# Side chains at the interface between a minibinder and an actinomycete transferase

A leucine sits on a loop of this actinomycete transferase, offering a hydrophobic surface in a site rich in arginines. All three helices of a 65-residue minibinder touch it. Every structure and binding effect described here is predicted, and none is measured.

Target sequence: MRNRPFVWGVRCFYKLIAQRLDRRIPGARVLRCWCAEKICAEVRGPVMIHSHVSLPPTLRMGRGAAIGQGTRILGLGRVFLGAYVNMGPECLFITGDHPVPKVGESFRDHAPVHADIVVEEDVFLGARVTVLPGVTIGRGAAVGAGSVVTKDVPSDMVVAGNPARVIRAREK

Starting binder: DPDYYPYYMVAKRYAARKGIPFDRDGIRAYLEDVARKLSKRSKIKDDPTSEDEIDAYADALEEFA

In silico complex, binder last:
Amino acid sequence: MRNRPFVWGVRCFYKLIAQRLDRRIPGARVLRCWCAEKICAEVRGPVMIHSHVSLPPTLRMGRGAAIGQGTRILGLGRVFLGAYVNMGPECLFITGDHPVPKVGESFRDHAPVHADIVVEEDVFLGARVTVLPGVTIGRGAAVGAGSVVTKDVPSDMVVAGNPARVIRAREK
Amino acid sequence: DPDYYPYYMVAKRYAARKGIPFDRDGIRAYLEDVARKLSKRSKIKDDPTSEDEIDAYADALEEFA
């Protein structure tokens, strides 16, 4: 078990200081990587964490993964980023959602439902991609900028749009 | 952190429905329920939500107490 007061301290430091460091400040990216290693569930070697990235305790990153500037991870679900996943800035990973209750039932009477997001190795996400709870993006897929991914993406497919649809397979 | 306040309120209602005190134990009970439901849905079978992850969220939620 990790030392909880230390981890809490690193999380506070990340939130207040490290996430805000401009990329041109020497060591800023190394410092953010160090913070992630201490506060996230798993970081499997060198990763690239740009400024203003959410680092929830349930994040898992494979080696060589990169999280684009301003990317947010919301909810209590887990996010798995495979090796060499790359993405543009301002992506949004939503791991929690309110179910739409039957007519006559209030939204306030239903708790959020959480689900994991899995981004397999060698996936590329364009800028401002949104990924919904429970989605798996298969190995080697590419997601066009501005897309909203509502369903699983098969391996080696190019998808885009809101909702995202398969455009084509990647060329072999 | 405003991203966690909605879950603090959900945890409070959860504890009330279960008849448990709303303190750190009540917050953990909610988070454990979330983790259990995640496990049921998960395609990743060998990496369940750990106690350290639950504790980290509990620490974040306690900031509103």

Each trial makes one mutation in the parent, the best binder so far.

## Trial 1: Pro48Gly

Problem: Pro48, in the binder loop between helices 2 and 3, grazes target Arg60 and Arg78. What does glycine do here?

Solution: The variant ranks far lower, and its pose is uncertain. Proline restricts the backbone while glycine frees it, so the loop may lose a useful shape.

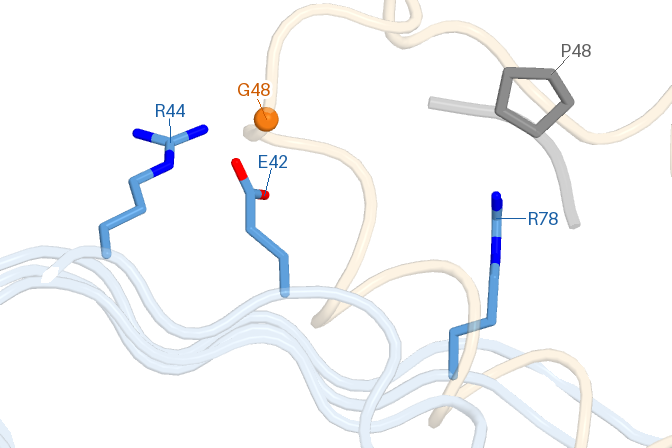
Pro48Gly is laid onto the parent's pose, with the old side chain gray, the new residue orange, and target Glu42, Arg44 and Arg78 blue. Each close-up shows one of several predicted models, with close polar atoms joined by dashes; some don't hold up in repeat predictions, and the text doesn't count them.

## Trial 2: Val10Asp

Problem: Val10, on binder helix 1, rests against target Pro112. How does aspartate compare?

Solution: It is predicted to bind more tightly and becomes the parent. Asp10 still meets Pro112. Elsewhere, binder Tyr7 gains a hydrogen bond to target Gly75 and binder Leu31 reaches target Leu76, though other contacts disappear. The benefit may be indirect, since Asp10's own contact doesn't explain it.

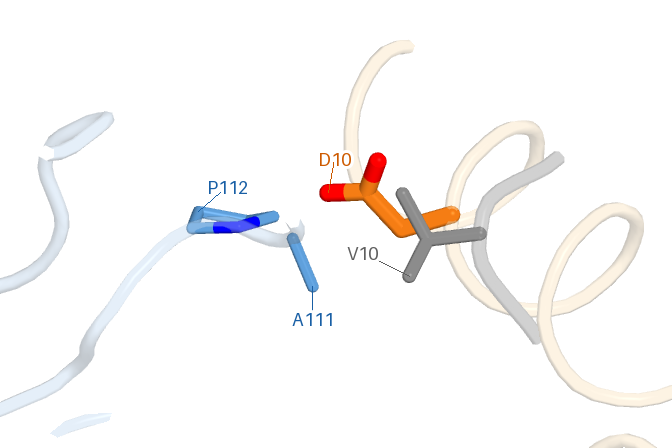
Val10Asp is shown with target Ala111 and Pro112.

## Trial 3: Ala56Phe

Problem: Ala56, on binder helix 3, touches target Pro57. What happens when its methyl carries an aromatic ring?

Solution: The modelled interface deteriorates sharply. Phe56 keeps Pro57 and adds target Trp8 and Arg11, but the binder loop loses backbone hydrogen bonds to target Arg60 and Arg78. The bulk may nudge the binder out of position.

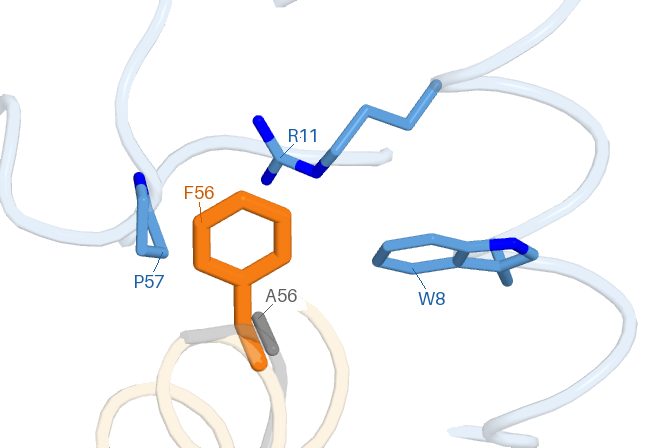
Ala56Phe appears with target Trp8, Arg11 and Pro57.

## Trial 4: Tyr7Trp

Problem: Tyr7, on binder helix 1, lies against target Gly75, Leu76 and His114 and hydrogen-bonds to the Gly75 backbone. How does tryptophan fare?

Solution: It underperforms badly in silico. Trp7 retains those neighbours and adds target Pro112, but lacks the hydrogen bond. Extra surface apparently cannot replace tyrosine's hydroxyl and fit.

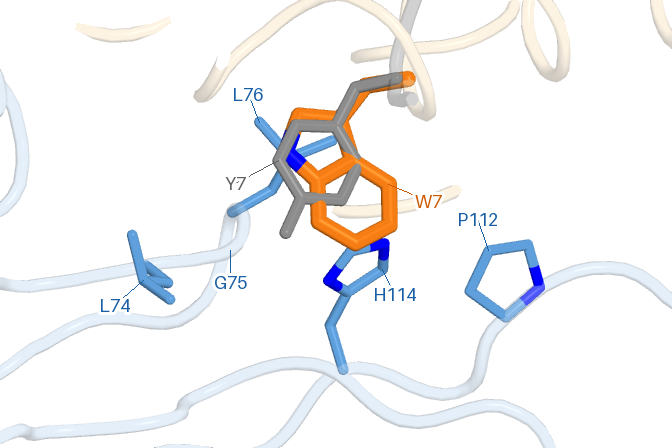
Tyr7Trp is drawn with target Gly75, Leu76, Pro112 and His114.

## Trial 5: Tyr7Val

Problem: What if binder Tyr7, spanning target Gly75, Leu76 and His114, becomes a compact valine?

Solution: The modelled interaction gets much weaker. Val7 reaches only Leu76, and losing both the ring's coverage and the hydrogen bond is the likely cost.

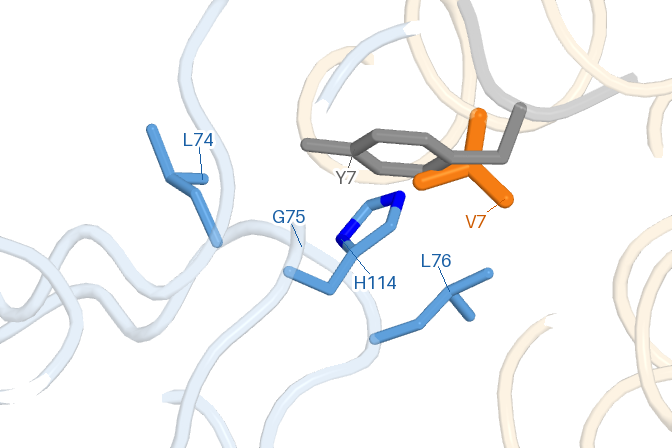
Tyr7Val is shown with target Leu74, Gly75, Leu76 and His114.

## Trial 6: Tyr57Leu

Problem: Tyr57, on binder helix 3, contacts target Pro57, Thr58 and Leu76, with a hydrogen bond to Thr58. What does leucine change?

Solution: The rank is about the same, so the parent stays. Leu57 keeps only target Pro57. Other contacts may compensate: binder Tyr4 meets target Leu76, and binder Glu63 forms a salt bridge with target Arg11.

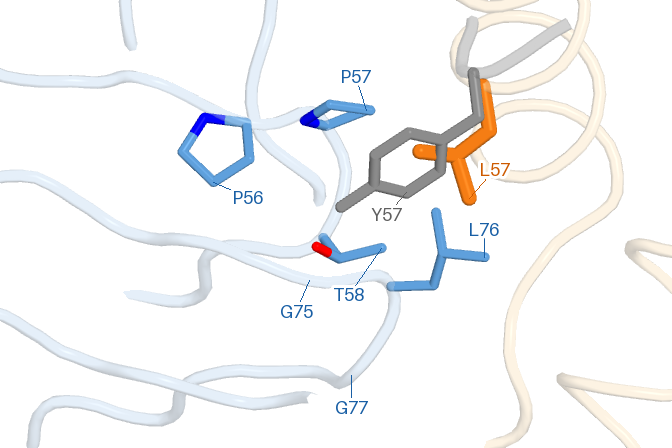
Tyr57Leu appears with target Pro57, Thr58 and Leu76.

## Trial 7: Asp47Glu

Problem: Asp47, in the binder loop, forms a salt bridge with target Arg60, touches target Phe80, and makes backbone hydrogen bonds with target Arg60 and Arg78. What does a longer acid do?

Solution: The variant is predicted to bind more weakly. Glu47 keeps the Arg78 bond but loses Arg60 and Phe80, while remaining near the like-charged target Glu42. The extra methylene probably misplaces the carboxylate.

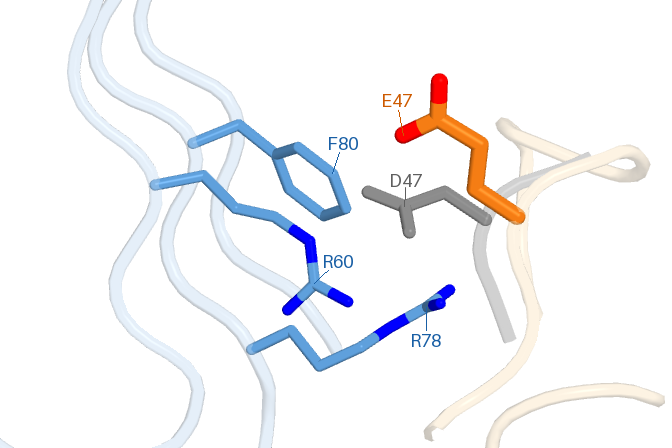
Asp47Glu is drawn with target Arg60, Arg78 and Phe80.

## Trial 8: Tyr7Gln

Problem: Binder Tyr7 bonds to target Gly75 and covers target Leu76 and His114. How does polar, flexible glutamine compare?

Solution: It ranks far lower. Gln7 touches only Leu76 and makes no bond to Gly75. Together with tryptophan and valine, this suggests that the site favors a hydroxyl held in place by a ring.

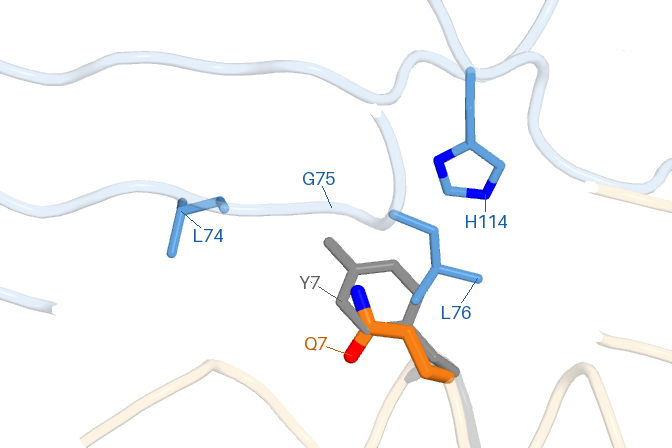
Tyr7Gln is shown with target Leu74, Gly75, Leu76 and His114.

## Trial 9: Asp3Gly

Problem: Asp3, near the binder's amino terminus, forms a salt bridge with target Arg72 and touches target Leu74. What follows from removing its side chain?

Solution: Predicted binding barely changes, and the parent is kept. Gly3 has no lasting target contact. The salt bridge may be worth little, as is common where water competes for charges.

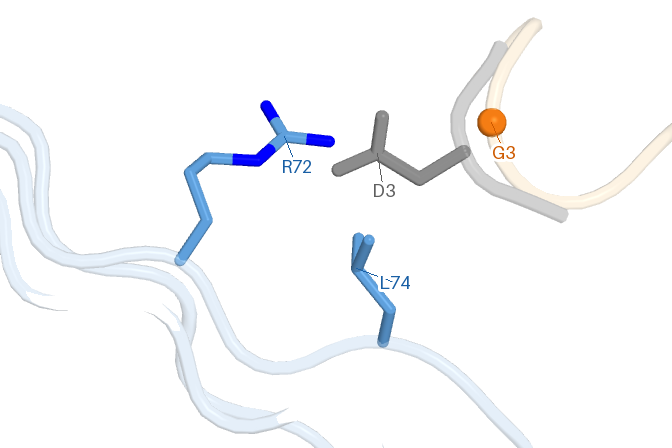
Asp3Gly appears with target Arg72 and Leu74.

## Trial 10: Ser39Gln

Problem: Ser39, on binder helix 2, makes no consistent contact with the target. What happens with glutamine?

Solution: The modelled interface improves, making this the new parent. Gln39 hydrogen-bonds to target Arg78, which binder Leu38 now also touches. The longer side chain probably spans a gap that serine cannot.

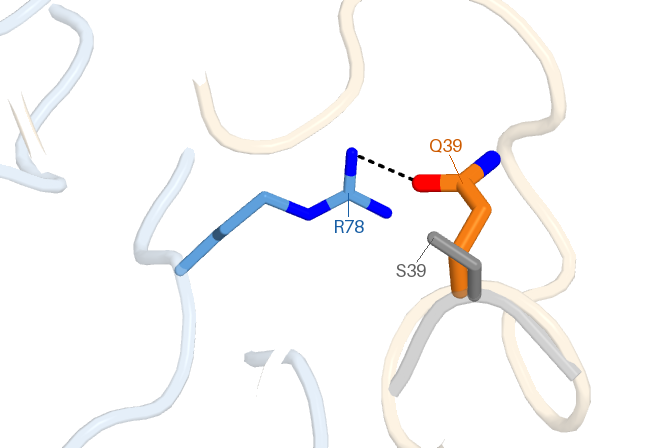
Ser39Gln is drawn with target Arg78.

## Trial 11: Ala16Glu

Problem: Ala16, on binder helix 1, sits clear of the target. Does a negative charge here matter?

Solution: The variant ranks about level with the parent and is not carried forward. Glu16 also finds no partner, which likely explains the result.

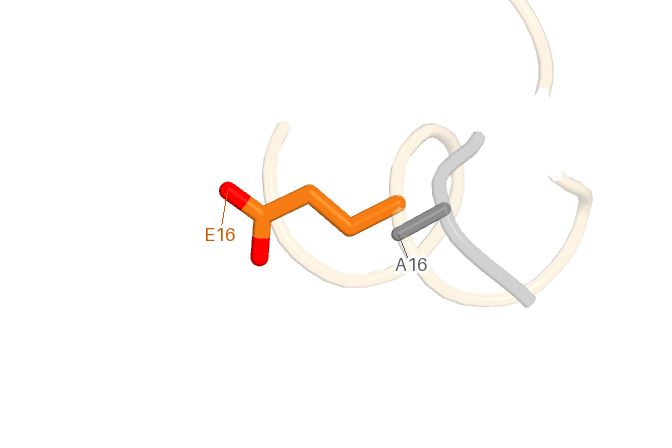
Ala16Glu is shown with no target residue near enough to draw.

## Trial 12: Lys43Tyr

Problem: Lys43, in the binder loop, forms a salt bridge with target Asp152. How does tyrosine fare there?

Solution: The modelled interaction gets weaker. Tyr43 only brushes target Val118, Glu120 and Thr136, and binder Ile44 slips off Val118. The neutral ring seems to offer little in return for the lost charge pair.

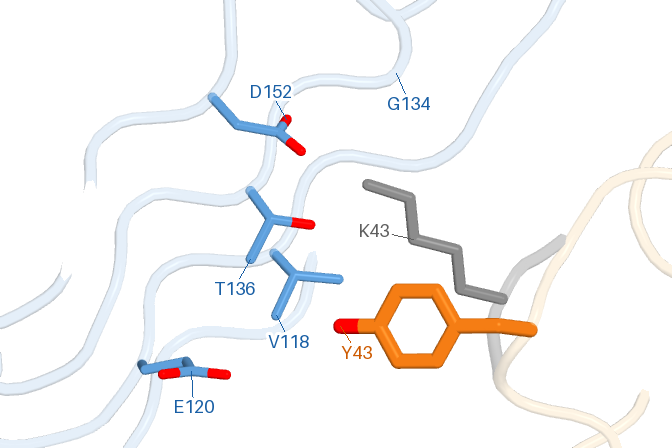
Lys43Tyr appears with target Val118, Glu120, Thr136 and Asp152.

## Trial 13: Asp52Glu

Problem: Asp52, on binder helix 3, touches target Met1 and Arg2 and hydrogen-bonds to the Arg2 backbone. What does lengthening it do?

Solution: Predicted binding holds roughly steady, and the parent stays. Glu52 loses Met1 but keeps both interactions with Arg2, perhaps because the target's chain end can accommodate either length.

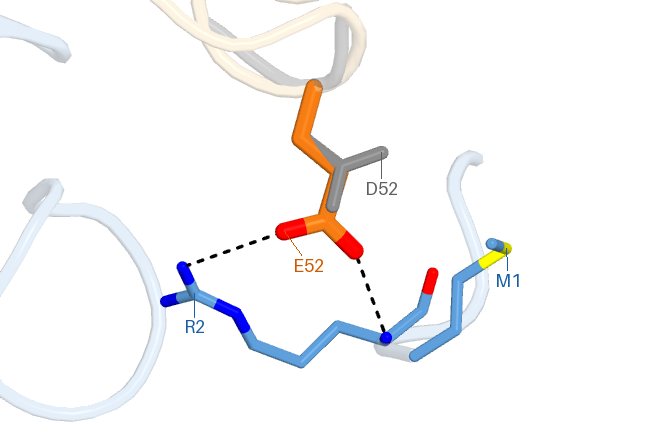
Asp52Glu is drawn with target Met1 and Arg2.

## Trial 14: Asp3Glu

Problem: Binder Asp3 pairs with target Arg72 and leans on target Leu74. How does glutamate compare?

Solution: The two perform alike in silico, so aspartate remains. Glu3 preserves both contacts. Since glycine also ranks similarly, this position appears to contribute little.

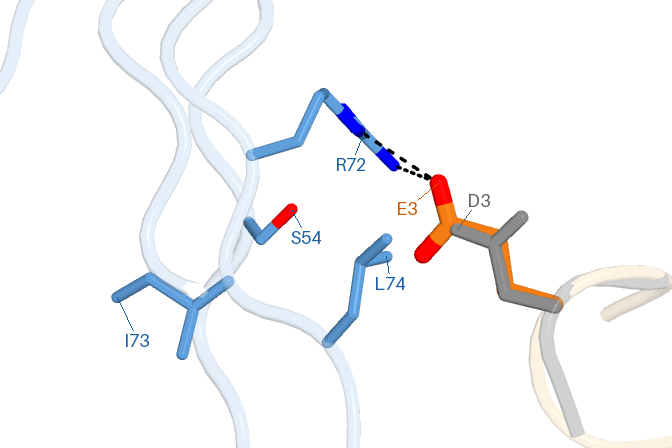
Asp3Glu is shown with target Ser54, Arg72, Ile73 and Leu74.

## Trial 15: Leu38Val

Problem: Leu38, on binder helix 2, nestles against target Gly77, Arg78, His114 and Ala115. What does the shorter valine do?

Solution: It outperforms the parent in silico and replaces it. Val38 touches only His114 and Ala115, while binder Arg41 gains contact with target Val113. A smaller side chain may let the helix settle more comfortably against this target loop.

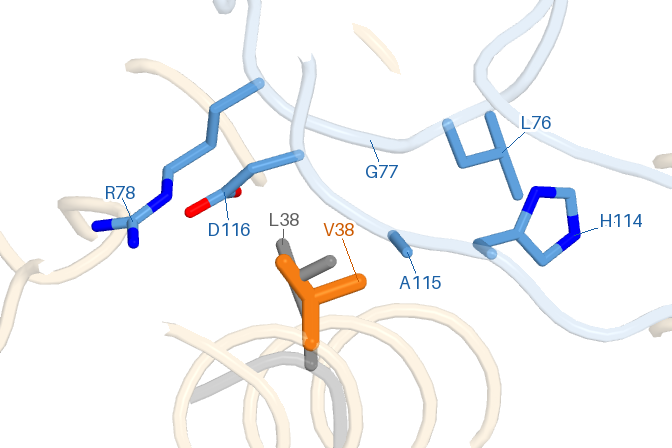
Leu38Val appears with target Gly77, Arg78, His114 and Ala115.

## Trial 16: Ala65Gln

Problem: Ala65, at the binder's carboxyl terminus, has no regular partner on the target. What does glutamine change?

Solution: The ranking hardly moves, and the parent is retained. Gln65 is apparently too far from the target to matter.

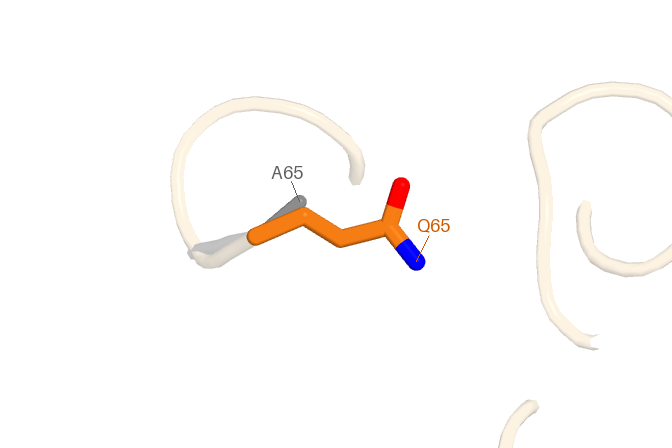
Ala65Gln is shown with no target residue close enough to include.

## The design with Val10Asp, Leu38Val and Ser39Gln

The best design of the series carries these three mutations and ranks far higher than the starting binder.

Final binder: DPDYYPYYMDAKRYAARKGIPFDRDGIRAYLEDVARKVQKRSKIKDDPTSEDEIDAYADALEEFA

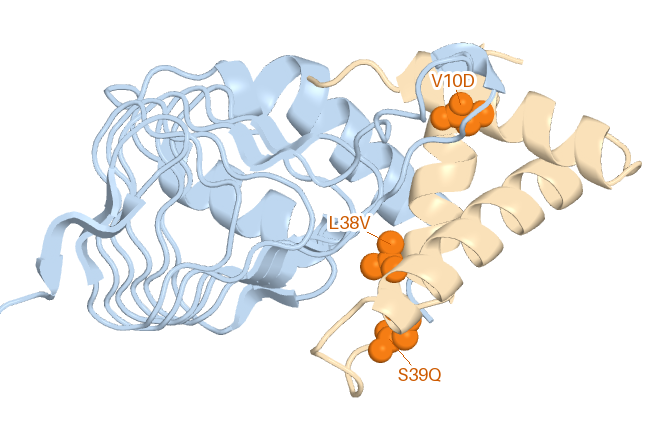
The final complex shows the target in pale blue, the binder in pale orange, and the Val10Asp, Leu38Val and Ser39Gln side chains as orange spheres.

## What this target wants from a binder

The predictions favor hydrophobic cover over target Leu76 and His114, supplied by binder Tyr7, Tyr30, Leu31, Val34 and Val38. Position 7 suits tyrosine, whose hydroxyl appears to anchor it to target Gly75. Valine is preferred to leucine at position 38, and aspartate to valine at position 10, though the reason for the latter is unclear.

They also favor polar side chains of suitable reach: binder Gln39 for target Arg78, binder Lys43 for target Asp152, and binder Asp47 for target Arg60. Binder positions 3, 16, 52, 57 and 65 tolerate the substitutions tried.

On the binder, the models argue against replacing Tyr7, lengthening Asp47, trading Lys43 for a neutral ring, swapping Pro48 for glycine, or putting a bulky aromatic in place of Ala56.